Biochemist: A phenylalanine on a target strand sits amid the site this antibody Fv covers. The target is an AIG2-like gamma-glutamyl cyclotransferase from Alkalimonas, possibly one domain of it.

Target sequence: MVSLTLWLLWLWWPAPFFFTPDESVEYQQPSYQLFAYGTLRNRFVRKLVTGGDVKVTVDELAGFEREGLNIVANEAAVTVGVRMQVSKRQMQRLDRYERLGLRYCRFQVFLTSGEQAWVYQRLNGEGCEQQQQ

Starting Fv, numbered sequentially along each chain: VH: QVQLKQSGPGLVQPSQSLSITCTVSGFSLTIAHVHWVRQSPGKGLEWLGVIFGNGKGEYNTPFTSRLSINKDNSKSQVFFKMNSLQSNDTAIYYCARGGRPNQYGLAYWGQGTLVTVSA VL: DILLTQSPVILSVSPGERVSFSCRASQSVGNNLHWYQQRTNGSPRLLIKYASTLNSGIPSRFSGSGSGTDFTLSINSVESEDIADYYCQQDENSLSTFGAGTKLELK

The predicted pose of the binder on its target:
């Protein structure tokens, strides 16, 4: 009974931590800038995912509106969020948390401040190609 | 329909200033960035600078002392001003925007303004 | 500044041939590399954005590949309307540079 419960928790609990992004994903830079509009706006969530106390700055992403934990294209819309600088290792942890290539994709944008950042968008069958198209 | 239309003088005397106005339509200057690029026979395509949605400008290093980019959001106009022109500043000057307000890759271009600096 | 080196300077080909344009960056630009076509007397035309994404309205005979420092634009079957100059551009950290260009001409 207890062993079956622990076995089931083990199967579902560690799933994000066992995820590895596709091997074509390269981490060539020592640090990355990320724009977050969802759960990573919460300091506690950021600390758990990144393993550190990452500072954030409020910024805006034009051309998208927020729908729950996702963004959808809307040329007239602006999505408010936070930008943060993360290390290479923290970026790897974020890609695992977001299940990059399986649940989320990411692409680079200019924020309204002019800052360049990576943003995660939920895959919808067409993937992030819709933004880049 | 996103459009960028340019106006300004075509002939400039040495040491004078160049002013070009880029009038945009189909989008708001508060959310999009407008870039300036020139093209000359000697240097090809050369990125000059950008004005961001928030009004901050950034300029390519050789131009920081003589280039100013400003805008009027309510008139949908971007103002390009470059001082102390010399003959090697003879070029076609373009304003341009990304395909989306936040995108890299300049999908929308003005028609260009040929600027000739008389020798 | 990030230097973009395009090669060759001139490509001479017959219609229907496959051609490739090379762009090499002096340091990594990730996928922030874009390709432009410019016909005589025209403004630059965005072909490929983010190294490999075809811009809206661009024919499927155009494709892009590469990441980091080495990038390639390809036309799988050249048409007479493809005679133009081709430029690469990087905009890593919003400070952009262009390559010197490759001229495509017919034999």
């Amino acid at each position: 009974m207890v062993s079956l419960t622990l076995w089931l928790l083990w199967l579902w609990w560690p799933a994000p931590f066992f995820f590895t992004p596709d091997e074509s994903v390269e981490y060539q830079q020592p640090s990355y800038q990320l724009f977050a509009y969802g759960t990573l706006r919460n300091r506690f969530v950021r600390k758990l995912v990144t393993g550190g106390d990452v500072k954030v700055t409020v910024d805006e992403l034009a051309g998208f509106e927020r729908e729950g934990l996702n963004i959808v294209a809307n040329e007239a819309a602006v999505t408010v969020g936070v930008r943060m600088q993360v290390s290479k290792r923290q970026m790897q942890r974020l890609d695992r948390y977001e299940r990059l290539g399986l649940r989320y994709c990411r692409f680079q944008v200019f924020l309204t401040s002019g800052e360049q950042a990576w943003v995660y968008q939920r895959l919808n069958g067409e993937g992030c190609e819709q933004q880049q198209q | 329909q996103v459009q960028l239309k340019q106006s300004g003088p075509g002939l400039v005397q040495p040491s004078q200033s160049l002013s070009i106005t880029c009038t945009v339509s189909g989008f708001s200057l508060t959310i999009a960035h407008v870039h300036w690029v020139r093209q000359s026979p000697g240097k090809g395509l050369e990125w000059l600078g950008v004005i961001f949605g928030n009004g901050k400008g950034e300029y390519n290093t050789p131009f920081t002392s003589r280039l100013s980019i400003n805008k009027d959001n309510s008139k949908s106009q971007v103002f390009f001003k470059m001082n102390s022109l010399q003959s090697n500043d003879t070029a076609i000057y373009y304003c341009a925007r990304g395909g989306r307000p936040n995108q890299y890759g300049l999908a929308y271009w003005g028609q260009g303004t040929l600027v000739t600096v008389s020798a | 500044d990030i230097l973009l080196t395009q090669s060759p300077v001139i490509l001479s080909v017959s219609p229907g041939e496959r051609v490739s344009f090379s762009c090499r960056a002096s340091q990594s630009v990730g996928n922030n590399l874009h390709w432009y076509q410019q016909r005589t007397n025209g403004s630059p035309r965005l072909l490929i954005k983010y190294a490999s994404t075809l811009n809206s309205g661009i024919p499927s005979r155009f494709s892009g590949s590469g990441s980091g420092t080495d990038f390639t634009l390809s036309i799988n079957s050249v048409e007479s309307e493809d005679i133009a100059d081709y430029y690469c551009q990087q905009d890593e950290n919003s400070l952009s540079t262009f390559g010197a260009g490759t001229k495509l001409e017919l034999k």

Structural biologist: That is target F110, near heavy H33, N102 and Y104. All structures and binding effects here are computed and would need testing by experiment.

Biochemist: The starting design is our incumbent. What does heavy G53→T/light K49→H do?

Structural biologist: Predicted binding is greatly reduced, and the pose becomes uncertain. Heavy G53 in CDR-H2 grazes target T112, and framework light K49 grazes target Q133. A branched threonine may not fit where glycine does.

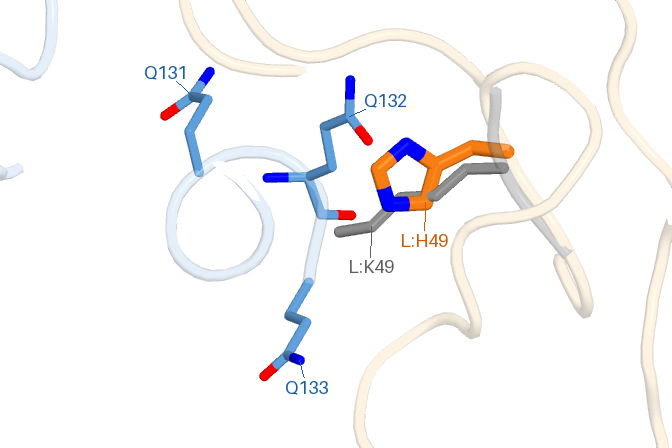
Light K49→H overlaid on the earlier pose near target Q131–Q133, with the old side chain gray, the new orange and the target blue. These views use one predicted model apiece and draw its polar contacts as dashes; only those that persist from model to model count as bonds in the text.

Biochemist: And heavy I31→R/light N93→D?

Structural biologist: A far poorer predicted binder, with no reliable placement. In the incumbent, heavy I31 rests against target A62, and light N93's backbone hydrogen-bonds to target Q116. Either new charge could be unwelcome.

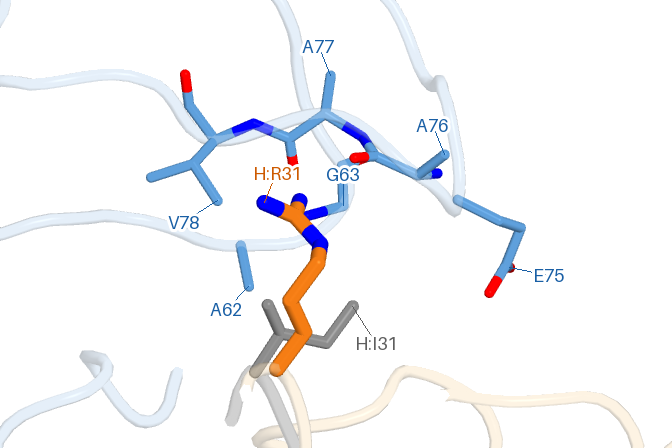
Heavy I31→R overlaid on the earlier pose near target A62, E75 and A76.

Biochemist: How about heavy R100→G/light Y50→D?

Structural biologist: Predicted binding drops sharply, leaving no trustworthy pose. Heavy R100 only brushes target A73 and E75, and light Y50 target Q108. Such faint contacts don't explain the loss.

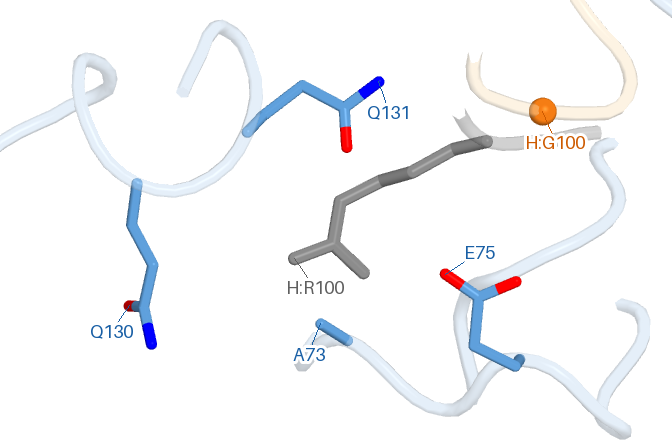
Heavy R100→G overlaid on the earlier pose near target A73 and E75.

Biochemist: What about heavy N102→Q/light S94→N?

Structural biologist: Predicted binding is much reduced, and the docking is unresolved. Heavy N102 in CDR-H3 lies against target L61 and V109 and hydrogen-bonds to the backbones of target A62 and F110. A longer amide might misalign, though light S94, skimming target F110, G114 and Q116, also grows.

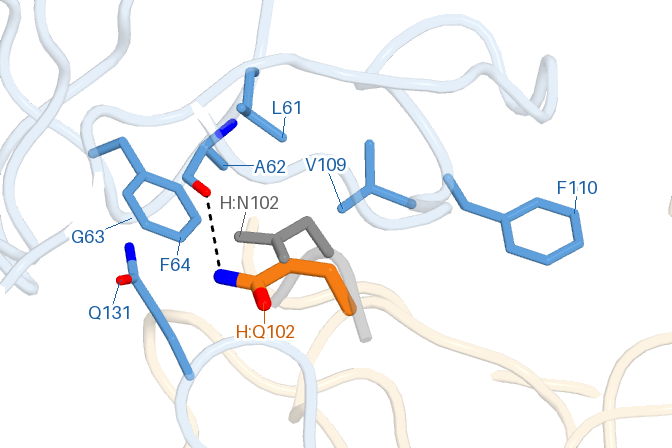
Heavy N102→Q with target L61, A62, V109 and F110.

Biochemist: Heavy F52→Q/G53→H?

Structural biologist: This is a much poorer predicted binder, without a dependable pose. The heavy F52 ring covers target S113 and G114. Losing that flat surface, or crowding target T112 with histidine, could be responsible.

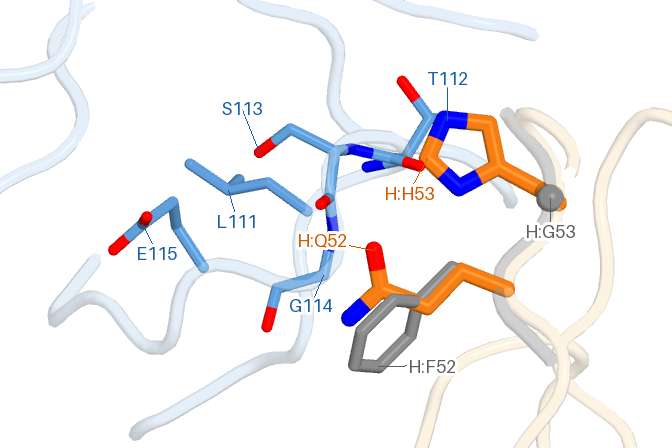
Heavy F52→Q/G53→H overlaid on the earlier pose near target T112–G114.

Biochemist: How does heavy G99→L/light Y50→R fare?

Structural biologist: Predicted binding is essentially unchanged, so the incumbent stays. Leucine grazes target E75 as glycine does, and arginine gives up tyrosine's faint touch on target Q108. Both positions seem peripheral here.

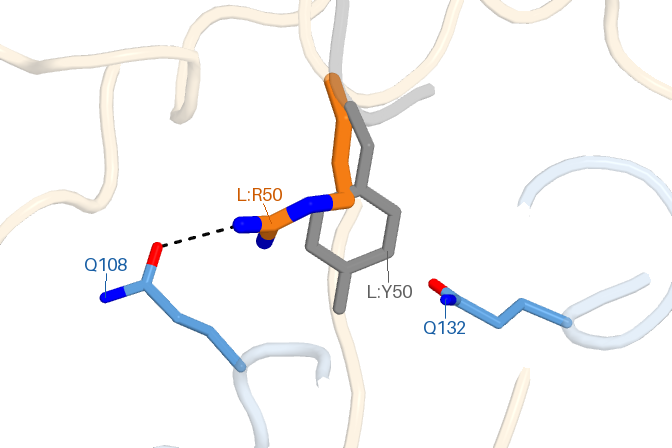
Light Y50→R with target Q108 and Q132.

Biochemist: Take heavy Y104→F/light G30→I.

Structural biologist: Predicted binding is greatly improved, making this the incumbent. Heavy F104 still lies against target F110 but loses tyrosine's packing and hydrogen bond with target Q116. Light I30 in CDR-L1 reaches target Q29, Q108 and W118, where glycine has no lasting contact. Heavy I31 gains target A76, heavy P101 gains target A62, and heavy H33 bonds to target F110's backbone. Nonpolar side chains may suit this aromatic patch, but neither change can claim the credit alone.

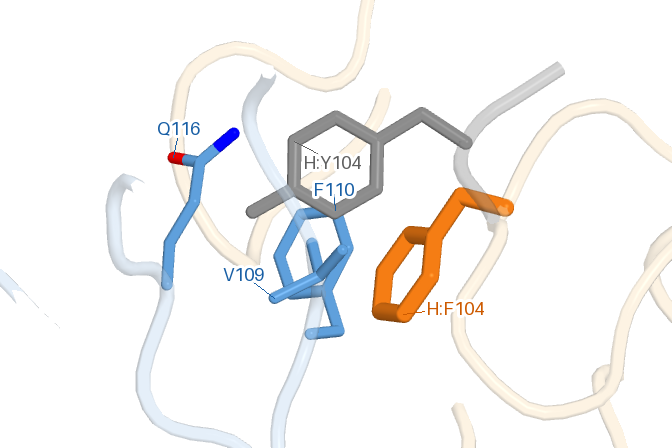
Heavy Y104→F with target V109, F110 and Q116.

Biochemist: From there, heavy R100→G/light I30→Q?

Structural biologist: It is a poorer predicted binder. Glycine forfeits the bond heavy R100 now makes to target Q133's backbone. Glutamine brushes more target residues, adding Q28 and Y32, yet packs firmly on none. Heavy I31 also leaves target A76 and V78 for A62.

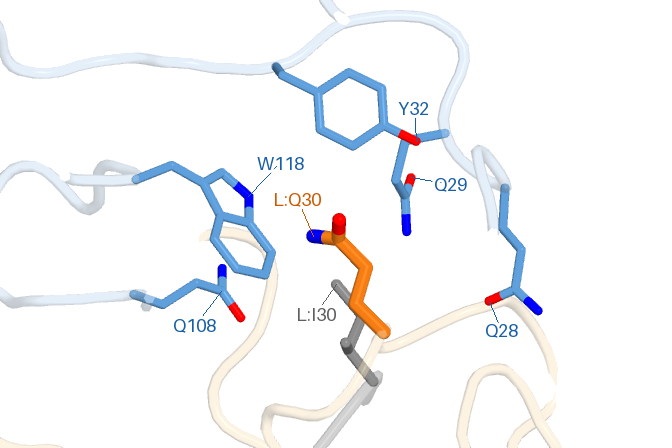
Light I30→Q with target Q29, Q108 and W118.

Biochemist: What comes of heavy G99→A/light N55→L?

Structural biologist: Predicted binding is improved, and both changes join the incumbent. Alanine keeps the faint touch on target E75, leucine newly grazes target Q133, and light K49 gains a bond to target Q132's backbone. The pair may steady the interface's edge.

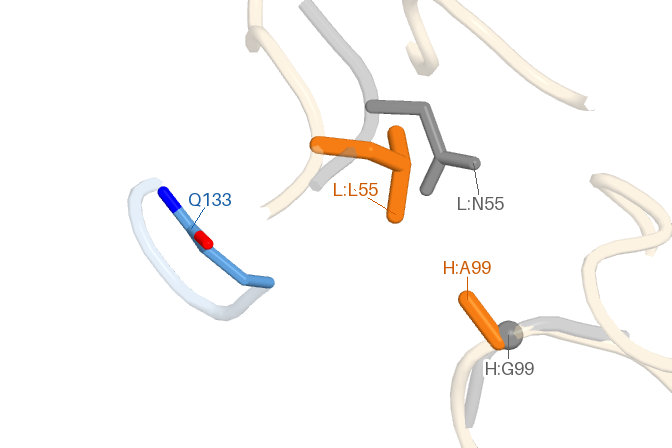
Heavy G99→A/light N55→L with target Q133.

Biochemist: And heavy R97→Y/P101→R?

Structural biologist: Predicted binding falls steeply, and no convincing pose emerges. Heavy R97 forms a salt bridge with target E75, while heavy P101 nestles against target A62, G63 and E75. Losing proline's compact, rigid ring may unsettle CDR-H3.

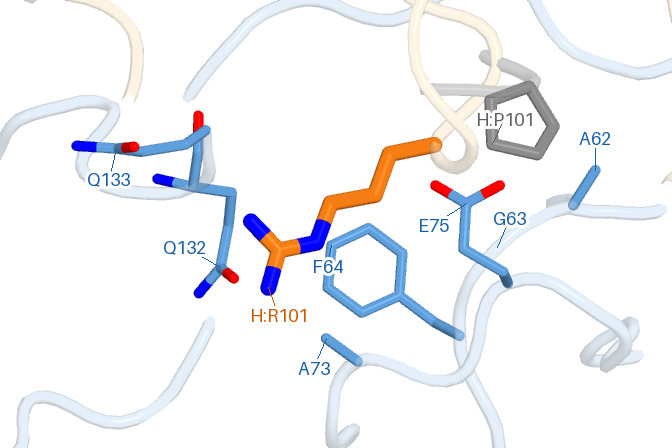
Heavy P101→R overlaid on the earlier pose near target A62, G63 and E75.

Biochemist: Heavy N54→D/N102→Y?

Structural biologist: Predicted binding is reduced. Aspartate preserves asparagine's contacts with target T112 and S113. Tyrosine keeps the packing and the backbone bond to target F110, adding target F64 but losing the bond to target A62. The extra bulk or the new charge could be the cost.

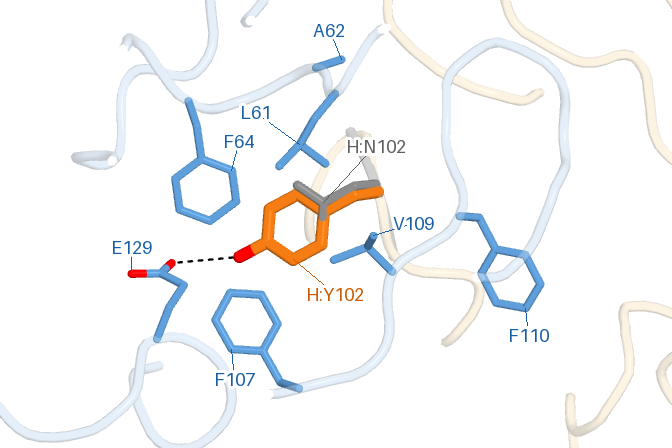
Heavy N102→Y with target L61, A62, F64 and F110.

Biochemist: What happens with heavy R100→K/N102→G?

Structural biologist: We get a far poorer predicted binder, its pose in doubt. Lysine retains the charge of heavy R100, which skims target A73, E75, Q132 and Q133, but lacks its broad guanidinium. Glycine removes the side chain beside target L61 and V109. The blame can't be divided.

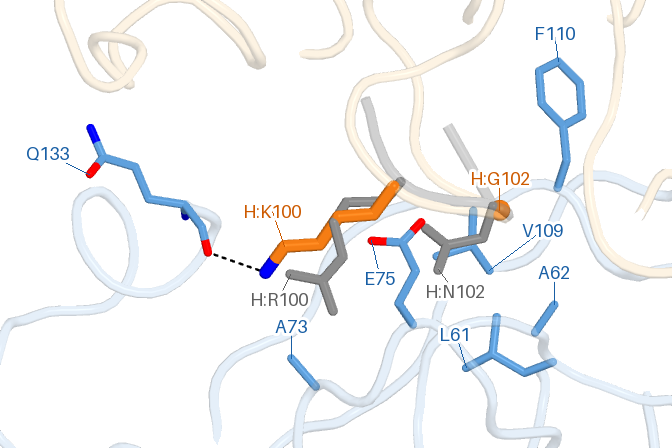
Heavy R100→K/N102→G with target L61, E75, V109 and F110.

Biochemist: How about heavy R97→K/light Y50→T?

Structural biologist: Predicted binding is heavily reduced. Lysine doesn't keep the salt bridge to target E75, and threonine loses tyrosine's packing on target Q130. Heavy I31 and H33 also lose contacts, suggesting a wider shift.

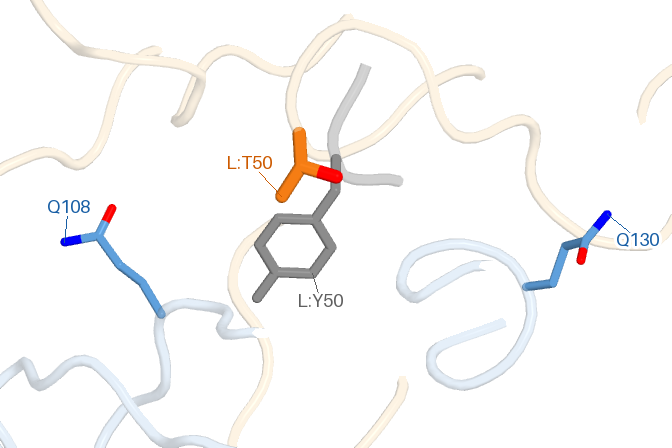
Light Y50→T with target Q108 and Q130.

Biochemist: And heavy A32→F/H33→F, in CDR-H1?

Structural biologist: This better predicted binder becomes the incumbent. Heavy F32 packs against target E75, which alanine doesn't reach. Heavy F33 meets target F110, giving up histidine's packing on target T112 and bonds to the target F110 and L111 backbones. Light S94 gains a bond to target G114's backbone, while heavy R97's salt bridge disappears. Ring packing apparently outweighs the lost polar contacts.

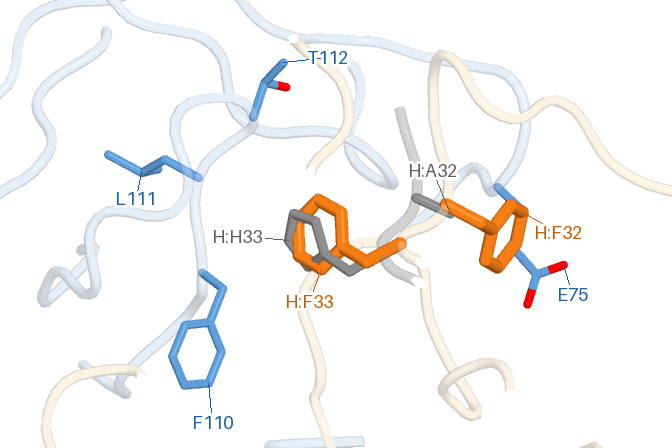
Heavy A32→F/H33→F with target E75 and F110–T112.

Biochemist: What of heavy N102→G/light N31→K?

Structural biologist: Predicted binding is about the same, so the incumbent stands. Glycine keeps only the backbone bond to target F110, and neither residue at light 31 holds a contact. Other contacts come and go. The asparagine side chain therefore looks dispensable here, hinting that heavy R100→K matters in the earlier pairing, although the background differs.

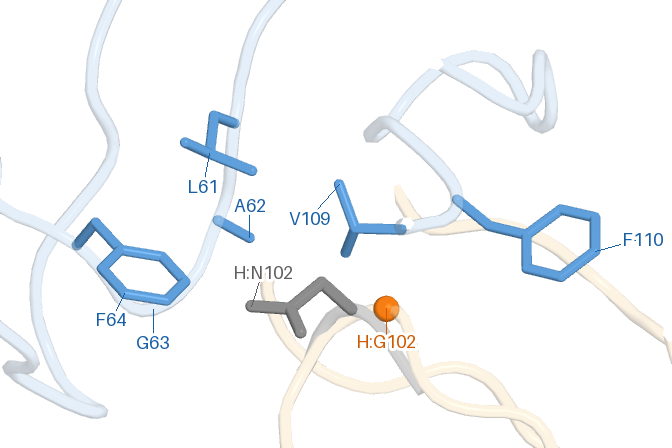
Heavy N102→G with target L61, A62, V109 and F110.

Biochemist: Heavy G53→Y/F104→G?

Structural biologist: Predicted binding is severely reduced, with no credible pose. Heavy G53 now shares a backbone bond with target T112, which tyrosine may obstruct, and glycine at heavy 104 removes a ring from target F110.

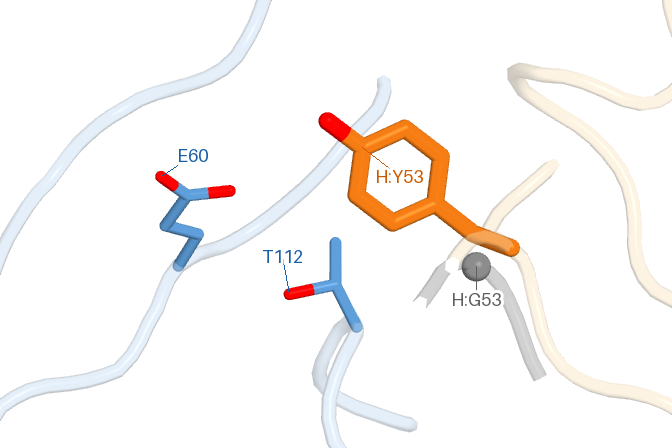
Heavy G53→Y with target E60 and T112.

Biochemist: Which design comes out best?

Structural biologist: The one carrying heavy A32→F/H33→F/G99→A/Y104→F and light G30→I/N55→L. It is a far better predicted binder than the start, with a confidently modelled interface.

Final sequences: VH: QVQLKQSGPGLVQPSQSLSITCTVSGFSLTIFFVHWVRQSPGKGLEWLGVIFGNGKGEYNTPFTSRLSINKDNSKSQVFFKMNSLQSNDTAIYYCARGARPNQFGLAYWGQGTLVTVSA VL: DILLTQSPVILSVSPGERVSFSCRASQSVINNLHWYQQRTNGSPRLLIKYASTLLSGIPSRFSGSGSGTDFTLSINSVESEDIADYYCQQDENSLSTFGAGTKLELK

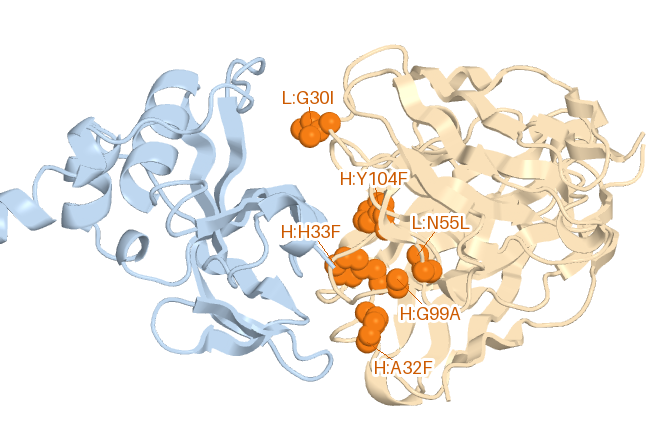
The final complex, with the target pale blue, the binder pale orange and side chains differing from the start as orange spheres.

Biochemist: So what does this target want?

Structural biologist: The predictions favor phenylalanines at heavy 33 and 104 around target F110, with nonpolar packing from light I30 on target W118, heavy I31 on target A76, and heavy F52 on target S113 and G114. Backbone bonds join heavy 53 and 54 to target T112, and heavy 102 to target F110. Target E75 takes packing from heavy F32 and P101 and a salt bridge from heavy R100.

They disfavor enlarging heavy G53 or N102, and replacing heavy R97 or R100, even with lysine. Since every variant pairs two changes, each preference remains an inference.